A glycine, the one amino acid with no side chain, sat in a short loop between helices of the target and left its backbone open to an approaching binder. The target was a helix-turn-helix domain-containing protein from Azospirillaceae, and the binder was a nanobody (VHH), numbered here sequentially along its chain. All structures and effects described below came from computation, with none measured by experiment.

Target sequence: MGWHPADIRAAVEKRGSTLKAVAVAAEVHEDACRFALRHRHVGGERALSEFLNIALWELWPDRWSRHGARLDHRTKELRERRNPMGNAAELSCQKNKAA

Starting nanobody: QVQLVESVGGLVQPGDSLRLSCAASGPTFDYYVMAWFRQVPGKEREFVSHIVVNGDTKYADSVEGRFTISRDSAKRTVYLQMNTLAPEDTAAYYCAALRGVRGPRASPSFAASWGQGTLVTVSS

Modelled complex:
Amino acid sequence: MGWHPADIRAAVEKRGSTLKAVAVAAEVHEDACRFALRHRHVGGERALSEFLNIALWELWPDRWSRHGARLDHRTKELRERRNPMGNAAELSCQKNKAA
Amino acid sequence: QVQLVESVGGLVQPGDSLRLSCAASGPTFDYYVMAWFRQVPGKEREFVSHIVVNGDTKYADSVEGRFTISRDSAKRTVYLQMNTLAPEDTAAYYCAALRGVRGPRASPSFAASWGQGTLVTVSS
Repeated sequence: MGWHPADIRAAVEKRGSTLKAVAVAAEVHEDACRFALRHRHVGGERALSEFLNIALWELWPDRWSRHGARLDHRTKELRERRNPMGNAAELSCQKNKAA
Repeated sequence: QVQLVESVGGLVQPGDSLRLSCAASGPTFDYYVMAWFRQVPGKEREFVSHIVVNGDTKYADSVEGRFTISRDSAKRTVYLQMNTLAPEDTAAYYCAALRGVRGPRASPSFAASWGQGTLVTVSS
């Protein structure tokens, strides 16, 4: 399971910042991180992941594969339907690349 | 994008004090974690101090009690007050604007921008 929005807020607060400050420092809309807590928003998600130093797929496993690929609801459903055996369609970018 | 300009450093004697400043351009100053790092030739940049958005501070063990980081939002400037300087404090000092922190201290890998560096020499 991914992180609960309250836990993400607490982690930002414990690091002495705010959701607005994280978003602005990442050069995205000032509301992007707050919006990302409950809705899909790549810019807010990346900003929070970088600030917290927590992988995107750890924060939002329903939005990001463990290999760092963006999941959408329809694409995830199509993959699961077409490959019920749990195909290891692992992305070639399994290895960590500098952002 | 934030640009950082550091004050001139100096040559001082052991026991002296020196204050470094780092002026930031741009309207987003208050949203960054601000940090000081230092580097001795042939070594990696090492953490000295940081100040996070809410004003909380952290220091390397080697400078705690002697150095103080502070920030002035009106002047868009971060300071490092260095007291009781010793020869081992001789280094190039760099300010940085960081997008985040990792664990108990800032890491150079989180820097969005760096100052040009300023040399502080404490004579032996």

That glycine was the target's Gly16. In the starting model, the nanobody's CDR2 lay against it, with Val53 and Asn54 hydrogen-bonded to it backbone to backbone. CDR1 covered the following target helix at Lys20, Ala21, Val24 and Ala25, while CDR3 reached the target's Arg15, Glu50 and Asn53. Each variant carried several nanobody mutations and was compared with the template, the best design up to that point.

The first variant, p.Val52Ile + p.Arg102Lys, was expected to be a much weaker binder. Val52 had rested on the target's Gly16 and Arg102 on its Asn53, but the variant could not be placed reliably on the target. Isoleucine adds just one carbon to valine, and lysine keeps arginine's charge, so even conservative mutations could be costly in combination.

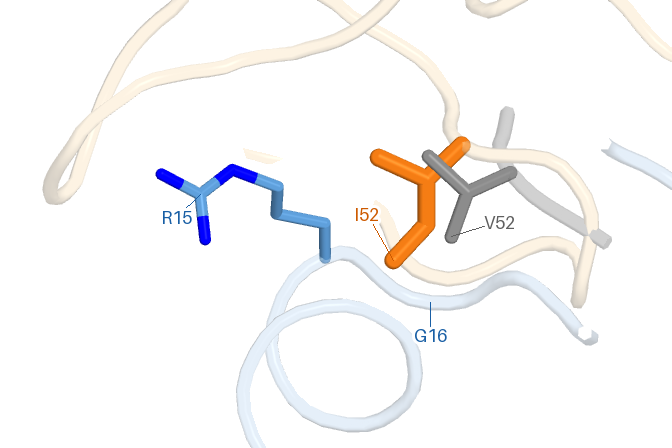
Close-up of p.Val52Ile near target Arg15 and Gly16, with the old side chain gray, the new one orange and target residues blue. Dashes in these pictures mark polar contacts in a single prediction; the text counts only contacts that most of the models share.

The pair p.Asn54Gln + p.Arg102Trp was computed to be favorable. The longer Gln54 gave up the backbone bond to the target's Gly16, instead hydrogen-bonding to the Ser17 backbone and touching Thr18. Trp102 left the target's Asn53 for Arg15 and Phe51, both plausible partners for a broad aromatic ring. The nanobody shifted as well: its Val101 gained a backbone bond with Arg15, and its Tyr32 lost Ala25. This variant became the template.

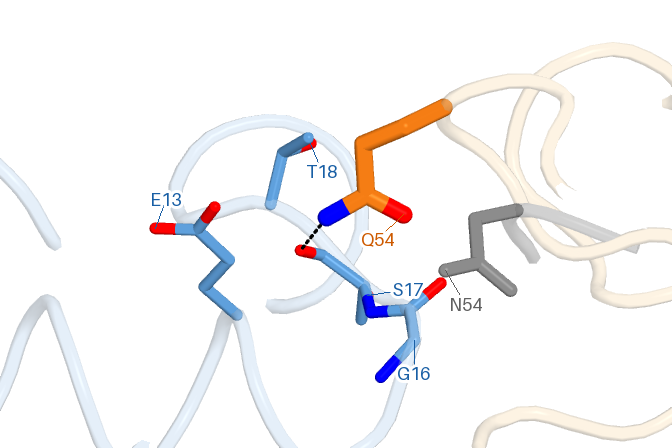
The p.Asn54Gln mutation beside target Gly16, Ser17 and Thr18.

With p.Val53Tyr + p.Gln54Tyr + p.Val101Gln, a far weaker binder was expected. The template's Val53 had nestled against target residues Gly16 to Thr18 and Ala21, while Gln54 and Val101 had bonded to the target backbone. No dependable arrangement emerged for the variant. Adjacent tyrosines may have been too bulky for such a close approach.

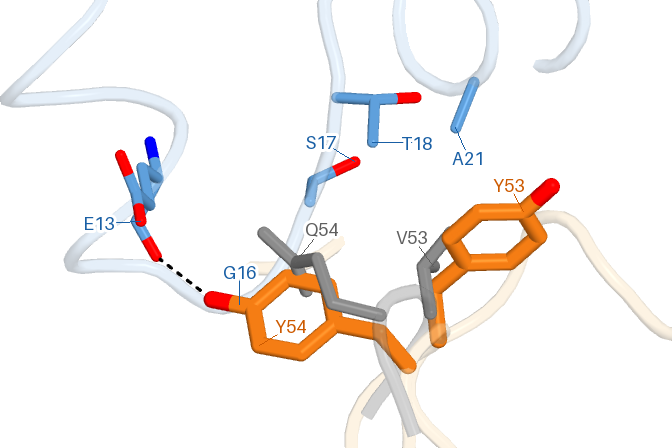
The p.Val53Tyr and p.Gln54Tyr mutations with target Gly16, Ser17, Thr18 and Ala21.

Combining p.Val52Lys + p.Arg99Lys + p.Trp102Gln was computed to be strongly unfavorable. The original side chains had touched the target's Gly16, its Ala25, and its Arg15 and Phe51, respectively, and the new complex was too uncertain to read. Losing the aromatic ring, or bringing a lysine near the target's positive Arg15, might have contributed.

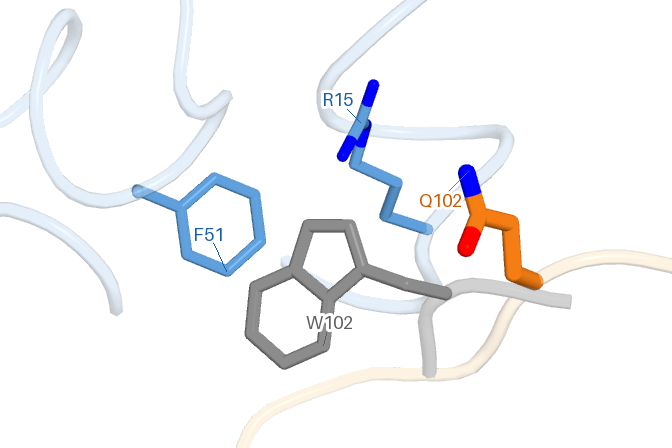
The p.Trp102Gln mutation next to target Arg15 and Phe51.

The variant p.Tyr31Phe + p.Gly100Arg was expected to be a weaker binder. Phe31 kept the tyrosine's contacts with the target's Lys20, Ala21 and Val24. Gly100 had only grazed Arg15 and Phe51, whereas Arg100 lay against Glu50 and Phe51, though without a salt bridge. Meanwhile the nanobody's Trp102 lost Phe51 and its Val101 lost the bond to Arg15. These losses perhaps outweighed the gains, which included renewed contact between Tyr32 and the target's Ala25.

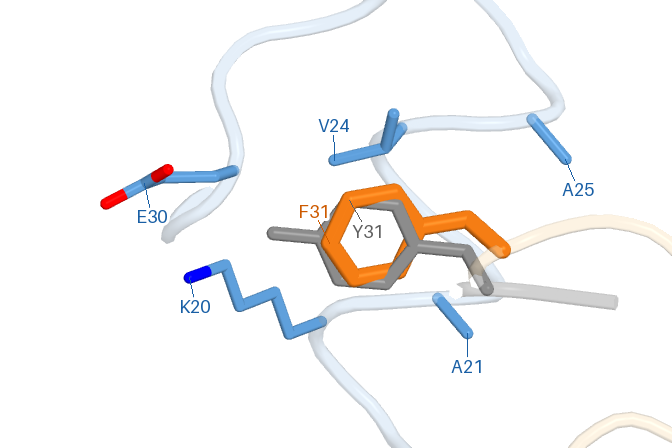
The p.Tyr31Phe mutation over target Lys20, Ala21, Val24 and Ala25.

For p.Thr28Leu + p.Val53Tyr + p.Val101Ile, the computed effect was very unfavorable. Thr28 had merely brushed the target's Val24, while Val53 and Val101 had made backbone bonds with Gly16 and Arg15. The variant found no convincing position. Tyr53 had now appeared in two such variants, hinting at limited room beside the target loop.

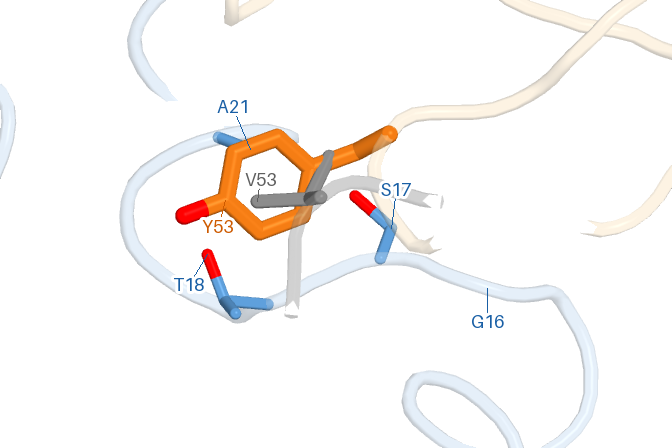
The p.Val53Tyr mutation with target Gly16, Ser17, Thr18 and Ala21.

The combination p.Val52Leu + p.Gly100Tyr + p.Trp102Arg was expected to be a much stronger binder. Leu52 stayed on the target's Gly16. Where glycine had offered almost nothing, Tyr100 lay against Glu50 and Phe51 and hydrogen-bonded to Glu50. Arg102, the starting residue restored, left the tryptophan's partners to hydrogen-bond with the target's Asn53 and Glu50 backbone. Elsewhere the nanobody's Tyr31 bonded to Lys20, Tyr32 regained Ala25 and Gln54 made the backbone bond with Gly16, although Val101 lost its bond to Arg15. The ring probably filled vacant space while arginine supplied donors for nearby oxygens, but their shares could not be separated. All three mutations entered the template.

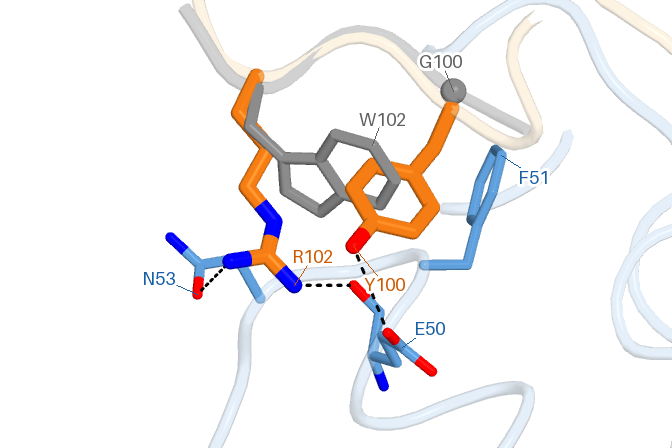
The p.Trp102Arg and p.Gly100Tyr mutations at target Glu50, Phe51 and Asn53, with the old binder laid onto the new pose.

Introducing p.Gln54Ser + p.Arg102Glu was computed to be highly unfavorable. Gln54 had covered the target's Gly16 to Thr18, but Ser54 scarcely reached Thr18 and lacked the Gly16 bond. Glu102 abandoned Glu50 and Asn53 for a salt bridge with the target's Arg15. The nanobody moved, and CDR1 lost its contacts with Val24 and Ala25 and its bond to Lys20. The new charge pair apparently did not repay what was lost across the interface.

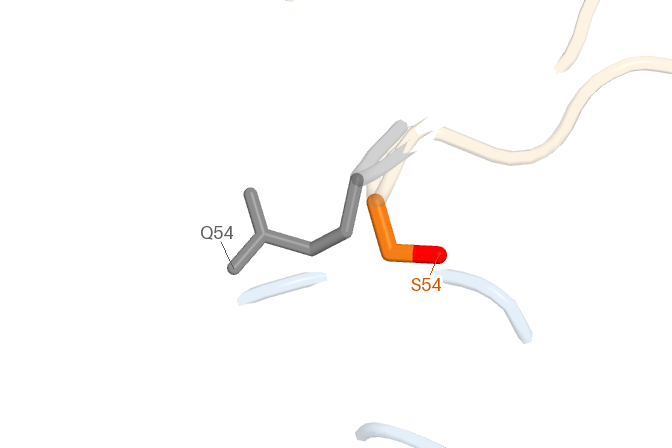
Close-up of p.Gln54Ser, with the old binder laid onto the new pose and no target residue near enough to be drawn.

With p.Gln54Asn + p.Tyr100Phe + p.Arg105Ser, the nanobody was expected to be a stronger binder. Asn54, another return to the starting residue, kept the backbone bond and contact with the target's Gly16 while releasing Ser17 and Thr18. Phe100 still lay on Glu50 and Phe51 without the tyrosine's hydrogen bond, suggesting that the ring mattered more than the hydroxyl. Position 105 made no lasting target contact before or after. The contacts did not explain the gain, but this variant became the template.

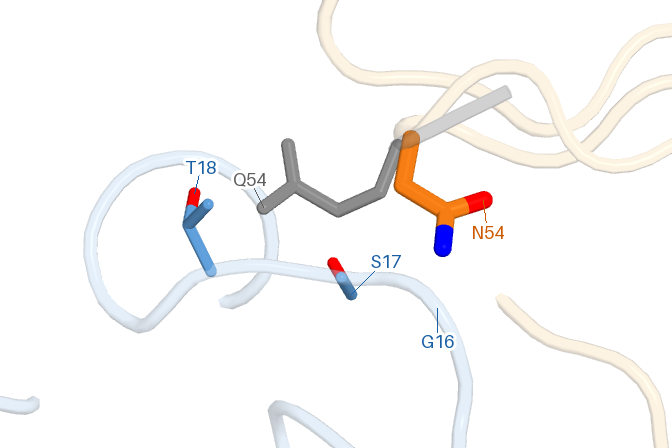
The p.Gln54Asn mutation beside target Gly16, Ser17 and Thr18.

A far weaker binder was expected from p.Val53Tyr + p.Asn54Ser + p.Phe100Leu. It altered both residues bonded to the target's Gly16 and replaced the ring on Glu50 and Phe51 with a smaller, branched side chain. Modelling gave no trustworthy complex, possibly because both patches were disturbed at once.

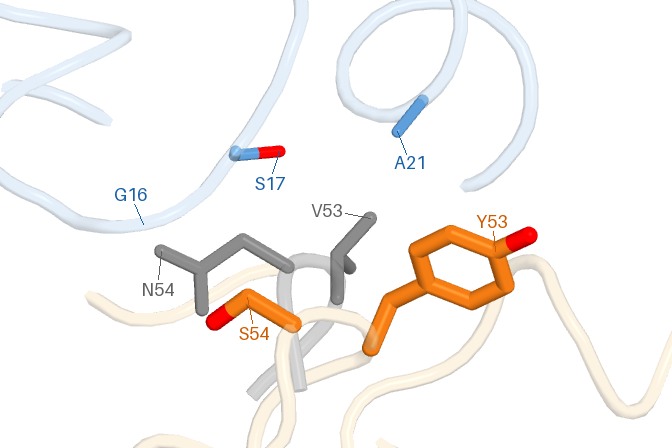
The p.Val53Tyr and p.Asn54Ser mutations near target Gly16, Ser17 and Ala21.

The set p.Tyr31Met + p.Asn54Ser + p.Phe100Tyr was computed to be markedly unfavorable. Tyr31 had spanned the target's Lys20, Ala21 and Val24, Asn54 had held Gly16, and Phe100 had covered Glu50 and Phe51. The variant's placement was unresolved. Since an earlier template had accommodated Tyr100, the flexible Met31 and the short Ser54 were the likelier causes.

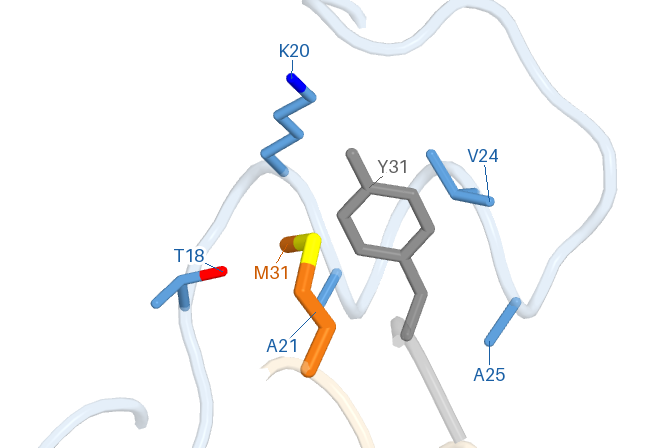
The p.Tyr31Met mutation over target Lys20, Ala21 and Val24.

The variant p.Val53Ile + p.Phe100Gly was expected to be a much weaker binder. It enlarged the side chain lying on the target's Ser17 and Ala21 and removed the one on Glu50 and Phe51, leaving no credible binding mode. The starting design had docked with Gly100, so the missing ring was probably not the whole explanation, and even one extra carbon at 53 may have been awkward.

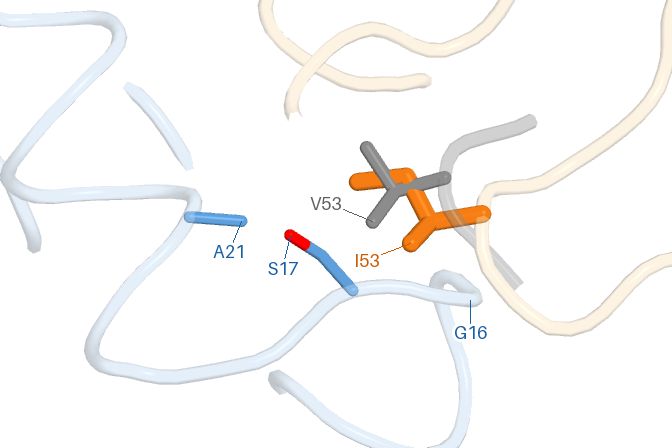
The p.Val53Ile mutation beside target Gly16, Ser17 and Ala21.

Together, p.Val53Trp + p.Asn54Ser were computed to be strongly unfavorable. Both original residues had bonded to the backbone of the target's Gly16, and the variant had no well-defined place on the target. Such bonds do not use side chains directly, but they need the chains to lie close, which tryptophan could have prevented.

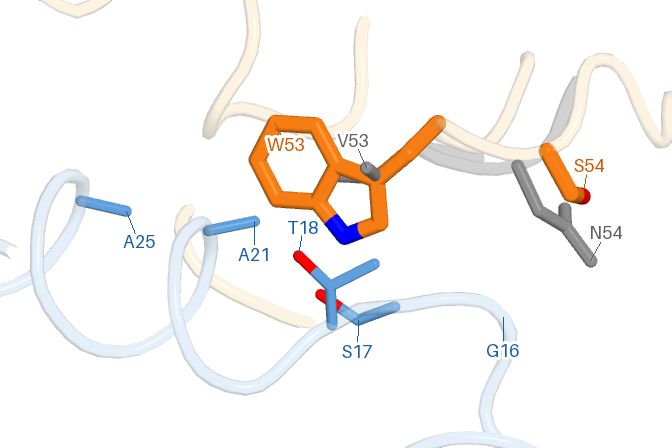
The p.Val53Trp and p.Asn54Ser mutations near target Gly16, Ser17, Thr18 and Ala21, with the variant laid onto the earlier design's pose.

For p.Tyr31Asp + p.Leu52Ile + p.Val53Thr, the expectation was a far weaker binder. The template residues had covered the target from Gly16 and Ser17 to Lys20, Ala21 and Val24, and no reliable contacts could be assigned afterward. Threonine is about the size of valine, so crowding seemed an unlikely cause at 53. Polar groups at 31 and 53 may have suited the nonpolar Ala21 and Val24 poorly, and Ile52 had also been in an earlier unfavorable variant.

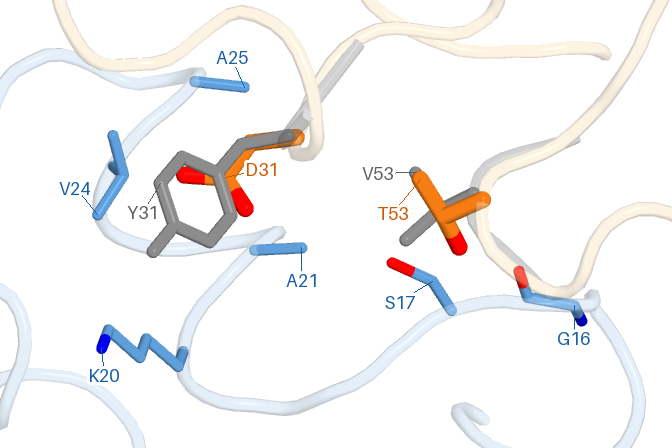
The p.Tyr31Asp and p.Val53Thr mutations near target Ser17, Lys20, Ala21 and Val24, with the variant laid onto the earlier design's pose.

The effect of p.Leu52Val + p.Phe100Pro was computed to be very unfavorable. Leu52 had touched the target's Gly16 and Phe100 its Glu50 and Phe51, but the variant could not be docked with confidence. Valine had served at 52 in earlier templates, so suspicion fell on proline, which removed the aromatic ring and would restrict the CDR3 backbone.

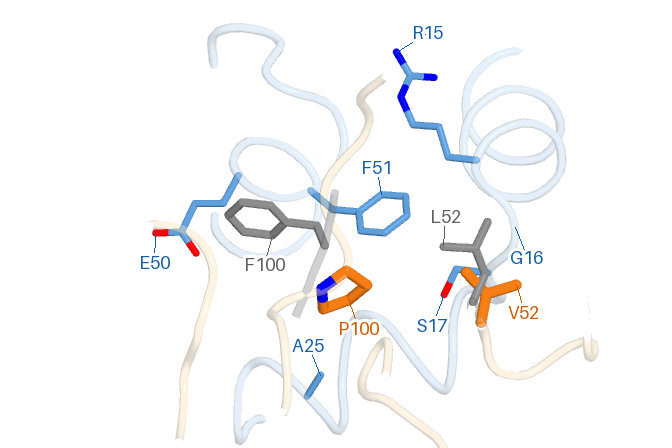
The p.Phe100Pro and p.Leu52Val mutations near target Gly16, Glu50 and Phe51, with the variant laid onto the earlier design's pose.

The variant p.Tyr31Phe + p.Phe100Asn + p.Arg102Gln was expected to be a much weaker binder. Phe31 preserved the contacts with the target's Lys20, Ala21 and Val24. Asn100 bonded to the Phe51 backbone but no longer covered Glu50. Gln102 bonded to the Glu50 and Phe51 backbones and still touched Asn53, though it lost arginine's hydrogen bond there. The nanobody's Arg99 also lost its contact with Ala26 and its salt bridge with Glu50. The new backbone bonds seemingly could not replace the aromatic packing and charge pairing.

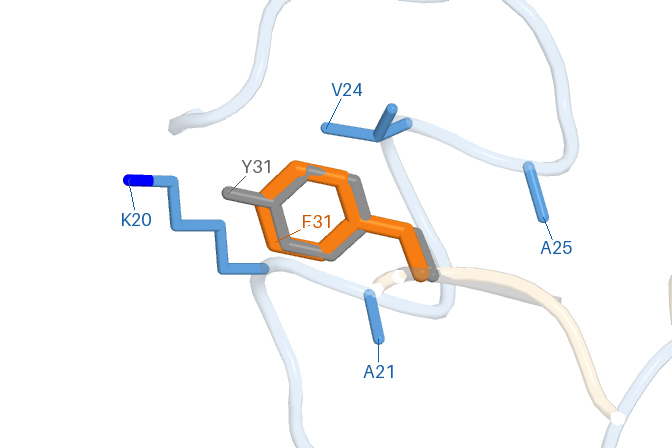
The p.Tyr31Phe mutation against target Lys20, Ala21, Val24 and Ala25.

The best design overall was therefore the starting nanobody with p.Val52Leu + p.Gly100Phe + p.Arg105Ser. Its interface was modelled with confidence, and it was expected to be a much stronger binder than the start.

Final nanobody: QVQLVESVGGLVQPGDSLRLSCAASGPTFDYYVMAWFRQVPGKEREFVSHILVNGDTKYADSVEGRFTISRDSAKRTVYLQMNTLAPEDTAAYYCAALRFVRGPSASPSFAASWGQGTLVTVSS

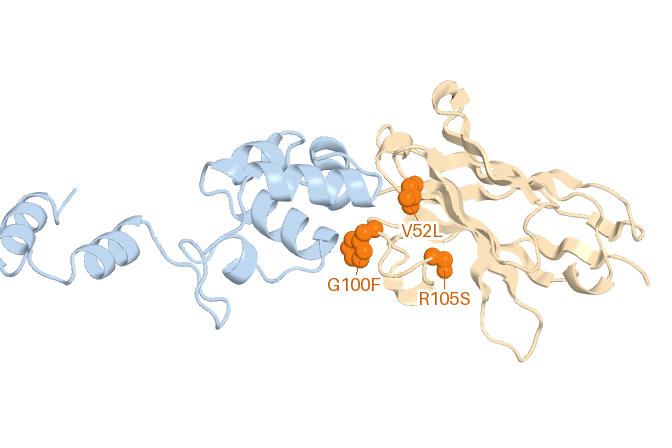
The whole final complex, with the target pale blue, the binder pale orange and side chains that differ from the start as orange spheres.

The predictions favored a binder that held three patches together, although no mutation was tested alone. At the target's Gly16 loop, they favored a close backbone approach, with leucine or valine at nanobody position 52, a compact, nonpolar valine at 53, and asparagine or glutamine at 54. On the helix from Lys20 to Ala25, they favored the aromatic Tyr31 and Tyr32, flanked by Thr28. Around the target's Glu50, Phe51 and Asn53, they favored an aromatic ring at 100 between two arginines, with Arg99 pairing with Glu50 and Arg102 bonding to its backbone and to Asn53.

The choices to avoid, all seen only in variants computed to be unfavorable, were larger or polar residues at 53, serine at 54, isoleucine or lysine at 52, and nonaromatic residues at 31. The predictions likewise weighed against giving up the ring at 100 or trading Arg102 for lysine, glutamine or glutamate.